Mutations in an antibody Fv directed at a tail assembly chaperone

The target is the tail assembly chaperone E/41/14-like protein from Actinomycetes, with the sequence: MLTLKITGDNGFDDEVTAKPRHVLLFERVSGIPFSQLEDGISMANLYQLGHLVMKMTHPDVTPMKLSEFEETFDVLPVGGEQEPDPGHAGA

The starting Fv, numbered sequentially along each chain, is: VH: EVQLVQSGAEVKKPGESLKISCKGSGYTFTKHLMGWVRQMPGKGLEWMGDIRIAVSYVYYSEKFKVQVTISADKSISTAYLQWSSLKASDTAMYYCARLQYHGSWFIAYWGQGTLVTVSS VL: DIVMTQTPLSLSVTPGQPASISCRSSQSLLDEYGTLTLHWYLQKPGQSPQLLIYEASNRNEGVPDRFSGSGSGTDFTLKISRVEAEDVGVYYCMQTNDKPFTFGQGTKVEIK

The predicted pose of the binder on its target:
């Protein structure tokens, strides 16, 4: 299951998990296959998935429109740190 | 067993203030939007605004935003609609409307209405 | 604001006959996630409105199956397969795609 760290300007701050049925709906609406989500997701698609999951799980605190959600919330996948860069220590 | 119970009918004069109430029971008050709908005599339904109770955010339709105040008291599960100075044109039936979410918000429950009559 | 236009505004129906009410919106009511954000309400004489259909086609609990909703985009229909005396009142469509939420003008249904 995909888990997202979501924080909003309204004070929302939690992890939410996209259930299989949310991912299915996302695939049908976006045209983006589930396998592509696991291999690397664009920021635009990550926010769209986050908005969909938030509307389904926390509709009372989620903006109705994706554009407002994008402007007022931050979405990160859980474990979203980059791989360590062993060459960054100054060439 | 959701219930929305509104305060009783009001007869007022122009210039007077008024605060009407809508008490919700049988559900988690903070998990829903509460709206207010005006129905002028012999007319249709108009959305006045709503409150997102969980975050205390109020939306006002442009037509009403300087004319009324929408608020809520979470401790007693009650929403309010308030005028600081009533006009004869405020004569109407006012409904509270509890929004429910499925894939969108929609009005699932209505209060019984509060008739406000403003006449000189 | 999204303008909601109902036709007809008044409908006189022989008991047992079908009725059909149209609701047209000035903008699509299909949201980004495939939900049709159009709902139908009935206000019986002297009563508060009551929910009949949510999200274009879903009957609310307790609503008889003679009521059905359909449509897409900007064009929606409420059908009553056989009008009964208790169906008298004013029918409203409502959109919740964007704020302010807006209603159609209402369709008064009477028995002739």
């Amino acid at each position: 299951m995909l888990t997202l760290k979501i924080t909003g300007d309204n004070g929302f701050d939690d992890e939410v998990t996209a259930k299989p049925r949310h991912v299915l709906l996302f695939e049908r609406v976006s045209g983006i296959p589930f396998s592509q989500l696991e291999d690397g997701i664009s920021m635009a698609n990550l926010y769209q998935l986050g908005h969909l999951v938030m509307k389904m799980t926390h509709p009372d605190v989620t903006p109705m429109k994706l554009s407002e959600f994008e402007e007022t919330f931050d979405v990160l996948p859980v474990g979203g740190e980059q791989e360590p860069d062993p060459g960054h220590a100054g060439a | 067993e959701v219930q929305l119970v509104q305060s009783g009918a009001e007869v007022k004069k122009p210039g007077e203030s008024l605060k009407i109430s809508c008490k919700g029971s049988g559900y988690t008050f903070t998990k829903h939007l509460m709206g207010w709908v005006r129905q002028m005599p012999g007319k249709g339904l108009e959305w006045m605004g709503d409150i997102r109770i969980a975050v205390s955010y109020v939306y006002y339709s442009e037509k009403f935003k300087v004319q009324v105040t929408i608020s809520a008291d979470k401790s007693i599960s009650t929403a309010y609609l308030q005028w600081s100075s009533l006009k004869a044109s405020d004569t109407a039936m006012y409904y509270c409307a509890r929004l429910q979410y499925h894939g969108s918000w929609f009005i699932a429950y209505w209060g019984q209405g509060t008739l406000v009559t403003v006449s000189s | 604001d999204i303008v909601m236009t109902q036709t007809p505004l008044s409908l006189s129906v022989t008991p047992g006959q079908p009725a059909s009410i149209s609701c047209r919106s000035s903008q699509s009511l299909l949201d980004e996630y495939g939900t049709l954000t159009l709902h139908w309400y009935l206000q019986k004489p002297g009563q508060s409105p009551q929910l009949l259909i949510y999200e274009a086609s879903n009957r609310n609990e307790g609503v008889p199956d003679r009521f059905s909703g359909s449509g897409s985009g900007t064009d929606f229909t409420l059908k009553i397969s056989r009008v009964e005396a208790e169906d008298v009142g004013v029918y409203y469509c409502m959109q919740t795609n964007d704020k302010p939420f807006t209603f159609g003008q209402g369709t008064k249904v009477e028995i002739k």

All structures and binding effects described here are computed predictions, and none has been measured.

The first variant combines heavy R52I with heavy Y101R and comes out behind the starting design, the initial reference, in the prediction. Heavy Y101 rests against target K55 and P59, while heavy R52 only grazes the target loop from D60 to M64. The variant cannot be placed reliably. An arginine facing target K55 might replace aromatic packing with charge repulsion, although either mutation could be responsible.

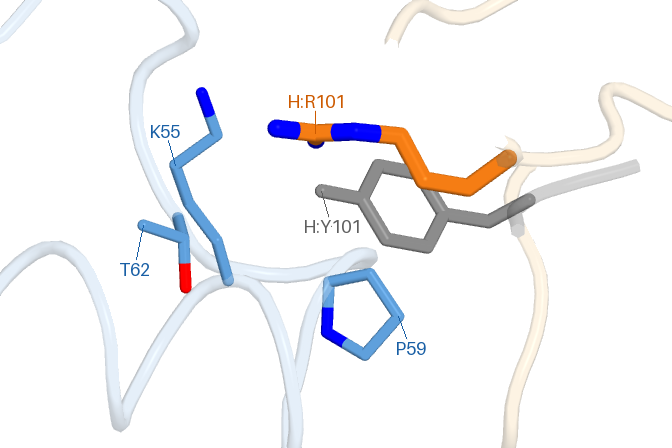
Heavy Y101R is shown with the old side chain in gray, the new one in orange, and target K55, P59 and T62 in blue. These views use one predicted model apiece and draw its polar contacts as dashes; only those that persist from model to model count as bonds in the text.

With heavy H102I and light K99N, predicted binding is essentially unchanged, and neither mutation is kept. Heavy position 102 gives up a marginal contact with target M56, and the packing of light position 99 against target M64 dwindles. Both contacts appear dispensable, unless opposing effects cancel.

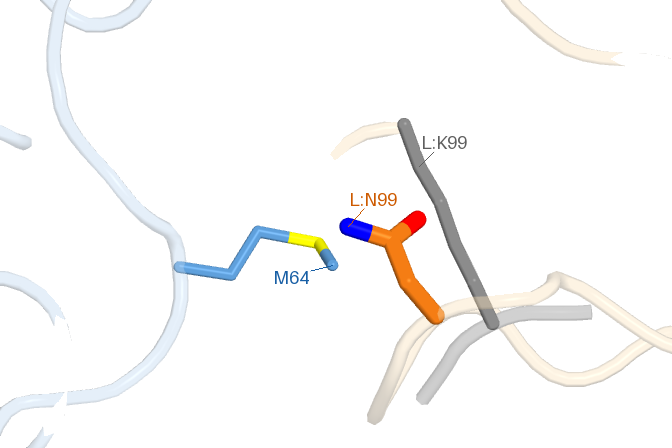
Light K99N is shown beside target M64.

Light Y33M alone reduces predicted binding. The tyrosine forms a hydrogen bond to target H51 and lies against the helix bearing target H51, L52 and K55. With methionine, the model finds no dependable arrangement of the complex. A flexible hydrophobic chain is probably a poor substitute because it offers neither a flat ring nor a hydroxyl group.

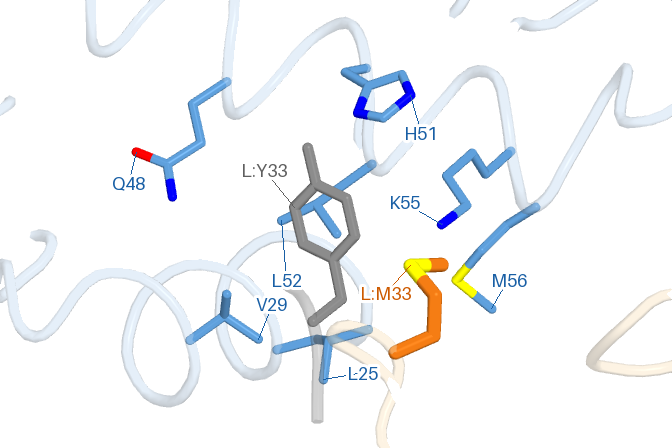
Light Y33M is shown among target residues including V29, H51, L52 and K55.

The pair light E32R and light Y33H is strongly disfavored by the calculation. In the reference, light E32 hydrogen-bonds to the backbone of target L66, next to the helix contacts of light Y33. The new contacts are uncertain, but arginine cannot accept a hydrogen bond as glutamate does, and histidine has less reach than tyrosine. Disturbing two neighboring anchors could explain the size of the loss.

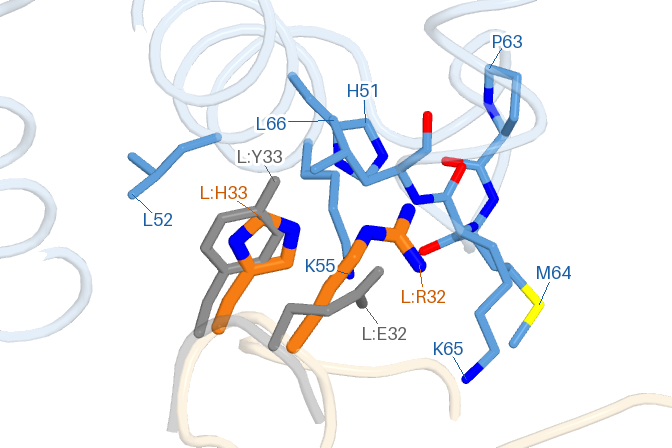
Light Y33H and E32R are laid onto the reference pose, near target H51, L52, K55 and L66.

For heavy Y101F with heavy G103K, the predicted effect is positive, and this variant becomes the reference. Phenylalanine retains the packing against target K55 and P59 and adds target M56, suggesting that this patch suits a wholly nonpolar ring. Heavy position 103 makes no persistent contact as either glycine or lysine. The contacts thus point to the phenylalanine, but the two mutations are not tested separately.

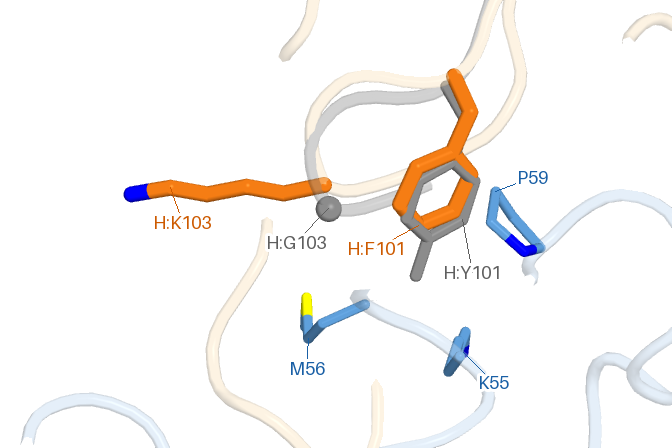
Heavy Y101F and G103K are shown with target K55, M56 and P59.

Heavy K31G has a negative predicted effect. Both residues only brush target D60, so the contacts do not explain the result. Glycine may forfeit a longer-range attraction to the aspartate or make CDR-H1 too flexible.

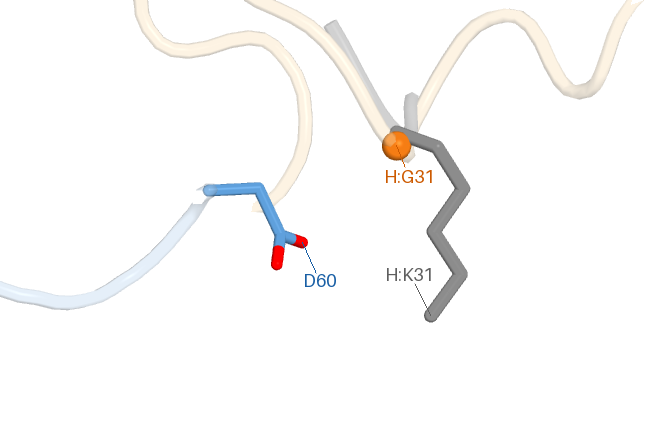
Heavy K31G is shown beside target D60.

Heavy V55I together with heavy A108K leaves predicted binding about the same, and the reference stands. Valine meets target N10 and V61, whereas isoleucine meets only N10. Heavy position 108 has no lasting contact before or after, which may be why a charge is tolerated there.

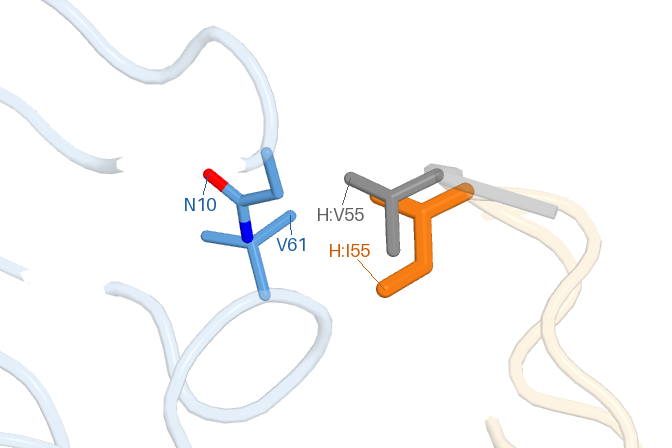
Heavy V55I is shown with target N10 and V61.

A variant carrying heavy K31R and light D31Q falls far behind in the prediction. In the reference, heavy K31 lightly touches target D60 and light D31 forms a salt bridge with target K55; the variant has no trustworthy binding geometry. Arginine preserves the heavy-chain charge, while glutamine removes the light-chain one. Loss of the salt bridge is therefore the likelier cause, though it is not isolated.

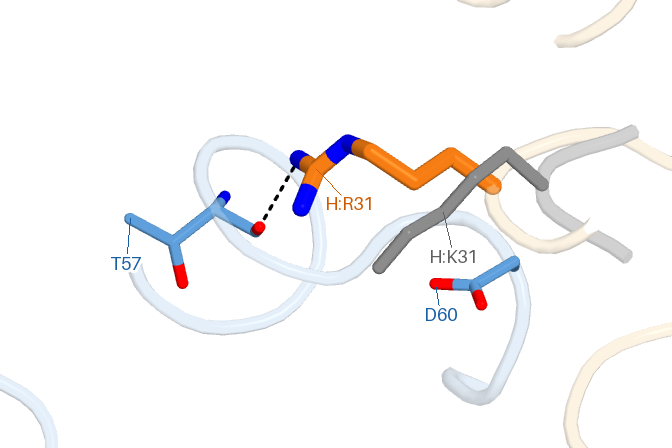
Heavy K31R is shown near target T57 and D60.

Predicted binding is reduced when light T96N accompanies light N97F. Light position 96 remains at the edge of target M64. The backbone hydrogen bond from light N97 to target K65 disappears, and the phenylalanine only skims target M64 and K65. Light K99 also loses its packing against target M64, which suggests that CDR-L3 shifts to accommodate the new side chains.

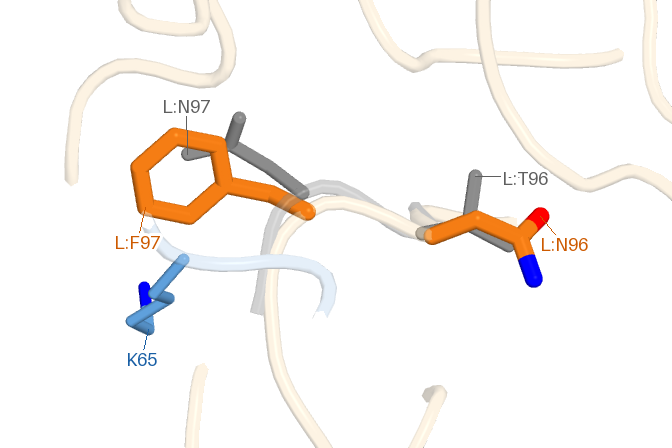
Light N97F and T96N are shown beside target K65.

The calculation disfavors heavy L33H combined with light E32S. Histidine sits more fully against target D60 than leucine does, but serine loses the hydrogen bond to the backbone of target L66 and merely grazes target V29. Heavy R52 also loses the hydrogen bonds it makes in the current reference to the backbone of target P59 and T62. The added packing apparently cannot offset these polar losses.

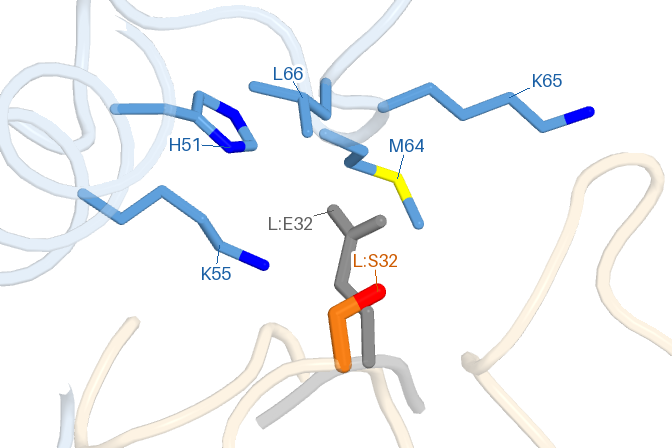
Light E32S is shown with target H51, K55, M64, K65 and L66.

Heavy W105V with light F101M has a strongly negative predicted effect. The tryptophan covers target P59 and D60, and the phenylalanine lies against target M64 in the same loop. Without them, the position of the Fv is poorly defined. Valine and methionine probably cannot reproduce these broad, rigid surfaces, although the share of each in the loss is unknown.

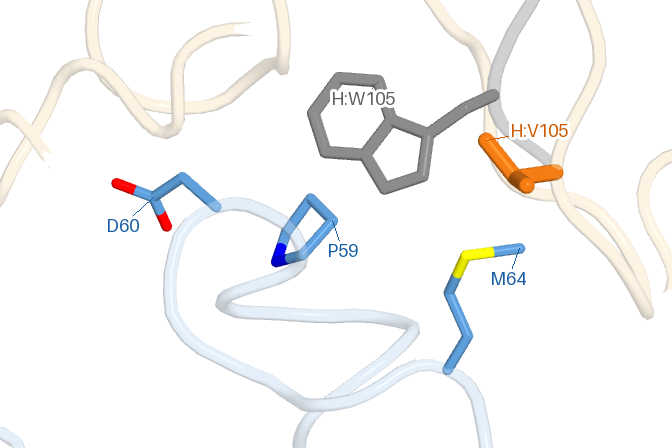
Heavy W105V is shown with target P59, D60 and M64.

With heavy Y57K and light G34L, predicted binding is greatly improved, and both mutations pass into the reference. Neither original residue has a consistent contact with the target. The lysine now forms a salt bridge with target E68, and the leucine settles against target V29. The gain plausibly comes from widening the interface with matched chemistry, pairing opposite charges at one site and aliphatic side chains at the other.

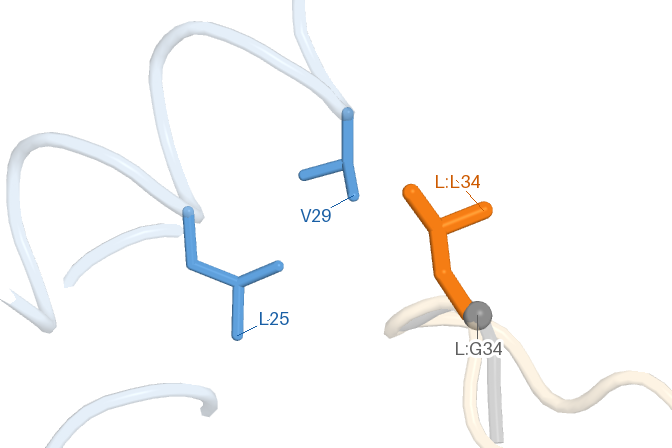
Light G34L is shown near target L25 and V29.

Light D31L paired with light L34P sharply reduces predicted binding. These mutations remove the aspartate that pairs with target K55 and the leucine that meets target V29, and no reliable complex emerges. Proline may also distort CDR-L1. Both variants that neutralize light D31 fare very poorly, consistent with an important salt bridge, although each carries a second mutation.

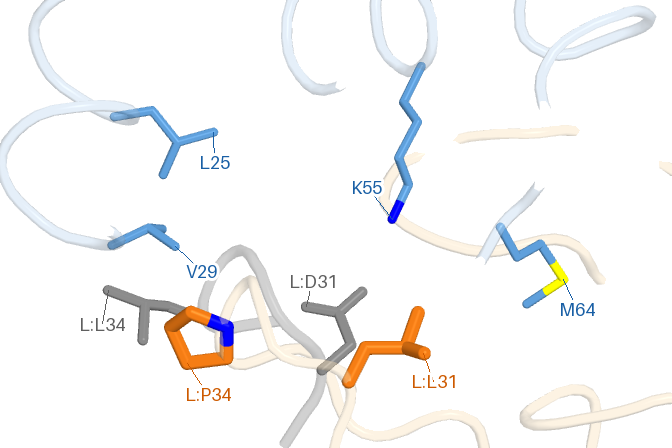
Light D31L and L34P are shown with target L25, V29, K55 and M64.

Heavy R52Y comes out ahead in the prediction and is carried forward. The arginine's hydrogen bonds to the backbone of target P59 and T62 give way to tyrosine packing against target D60. Target E68 also changes partners, losing its salt bridge with heavy K57 and gaining a hydrogen bond and packing from heavy Y59. The benefit may therefore reflect a resettling of CDR-H2 as well as the ring's own contact.

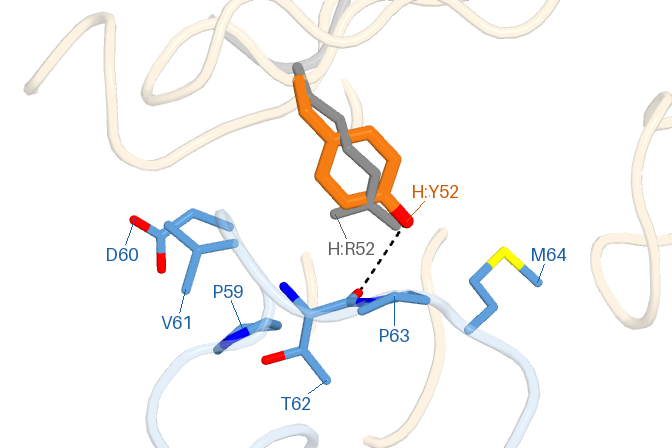
Heavy R52Y is shown along target residues P59 to M64.

The predicted effect of heavy V55P is neutral, so valine stays. Proline keeps the contact with target N10 and drops that with target V61. Isoleucine behaves similarly, suggesting that the latter contact contributes little.

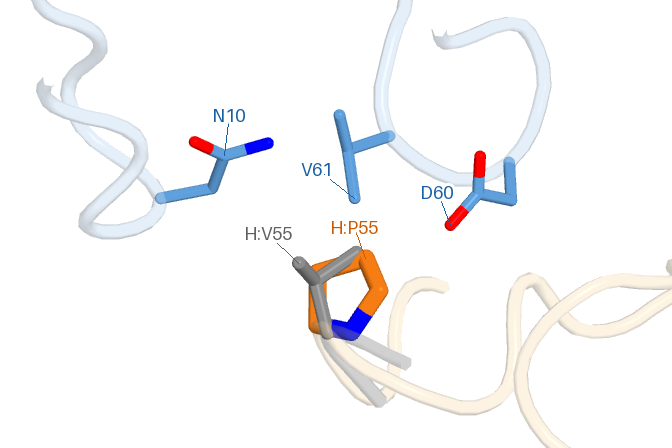
Heavy V55P is shown with target N10, D60 and V61.

Light L34G, a return to the starting residue, is disfavored by the calculation. The packing against target V29 vanishes, and glycine supplies nothing in its place. This single mutation shows that the leucine contributes to predicted binding in its own right, probably through hydrophobic contact, without establishing that it accounts for the whole gain seen alongside heavy Y57K.

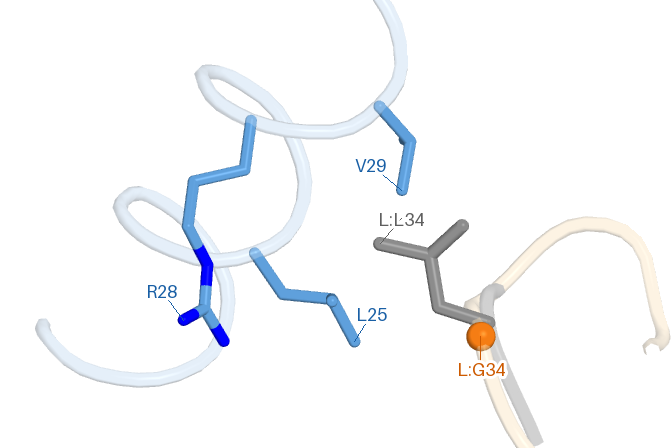
Light L34G is shown near target L25, R28 and V29.

The best design overall carries heavy R52Y, Y57K, Y101F and G103K with light G34L. It comes out far ahead of the start in the prediction, with a confidently modelled interface, and its sequence is: VH: EVQLVQSGAEVKKPGESLKISCKGSGYTFTKHLMGWVRQMPGKGLEWMGDIYIAVSKVYYSEKFKVQVTISADKSISTAYLQWSSLKASDTAMYYCARLQFHKSWFIAYWGQGTLVTVSS VL: DIVMTQTPLSLSVTPGQPASISCRSSQSLLDEYLTLTLHWYLQKPGQSPQLLIYEASNRNEGVPDRFSGSGSGTDFTLKISRVEAEDVGVYYCMQTNDKPFTFGQGTKVEIK

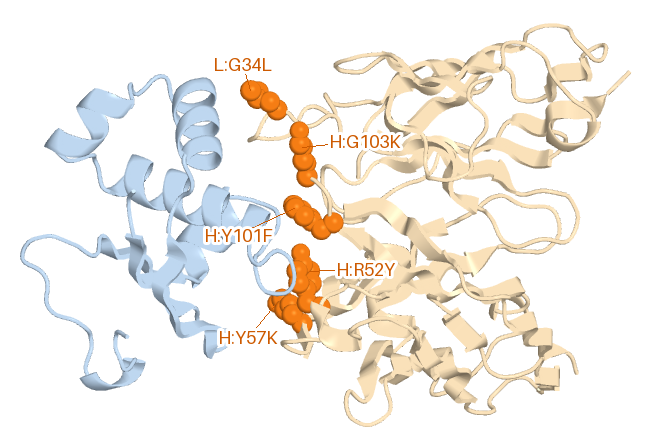
The final complex is shown with the target in pale blue, the Fv in pale orange, and side chains that differ from the start as orange spheres.

Against this target, the predictions favor aromatic side chains along the surface from target K55 to M64. Heavy F101 covers target K55, M56 and P59, heavy W105 spans target P59, D60 and M64, heavy Y52 meets target D60, and light F101 meets target M64. On the target helices, they favor tyrosine at light 33, for packing and a hydrogen bond to target H51, and a hydrophobic side chain such as leucine at light 34, facing target V29.

The favored polar contacts are an acid at light 31 opposite target K55, glutamate at light 32 reaching the backbone of target L66, and a CDR-L3 shape that preserves the backbone hydrogen bond between light N97 and target K65. In the final model, heavy K31 also forms a salt bridge with target D60, and heavy Y59 hydrogen-bonds to target E68. Single mutations support the choices at heavy 31 and 52 and light 33 and 34; the rest depend on paired mutations or modelled contacts. Heavy 55, 102 and 108 and light 99 tolerate the substitutions tried. The predictions argue against removing the central aromatic rings, neutralizing or reversing the CDR-L1 acids, crowding light 96 and 97, or placing glycine at heavy 31 or light 34.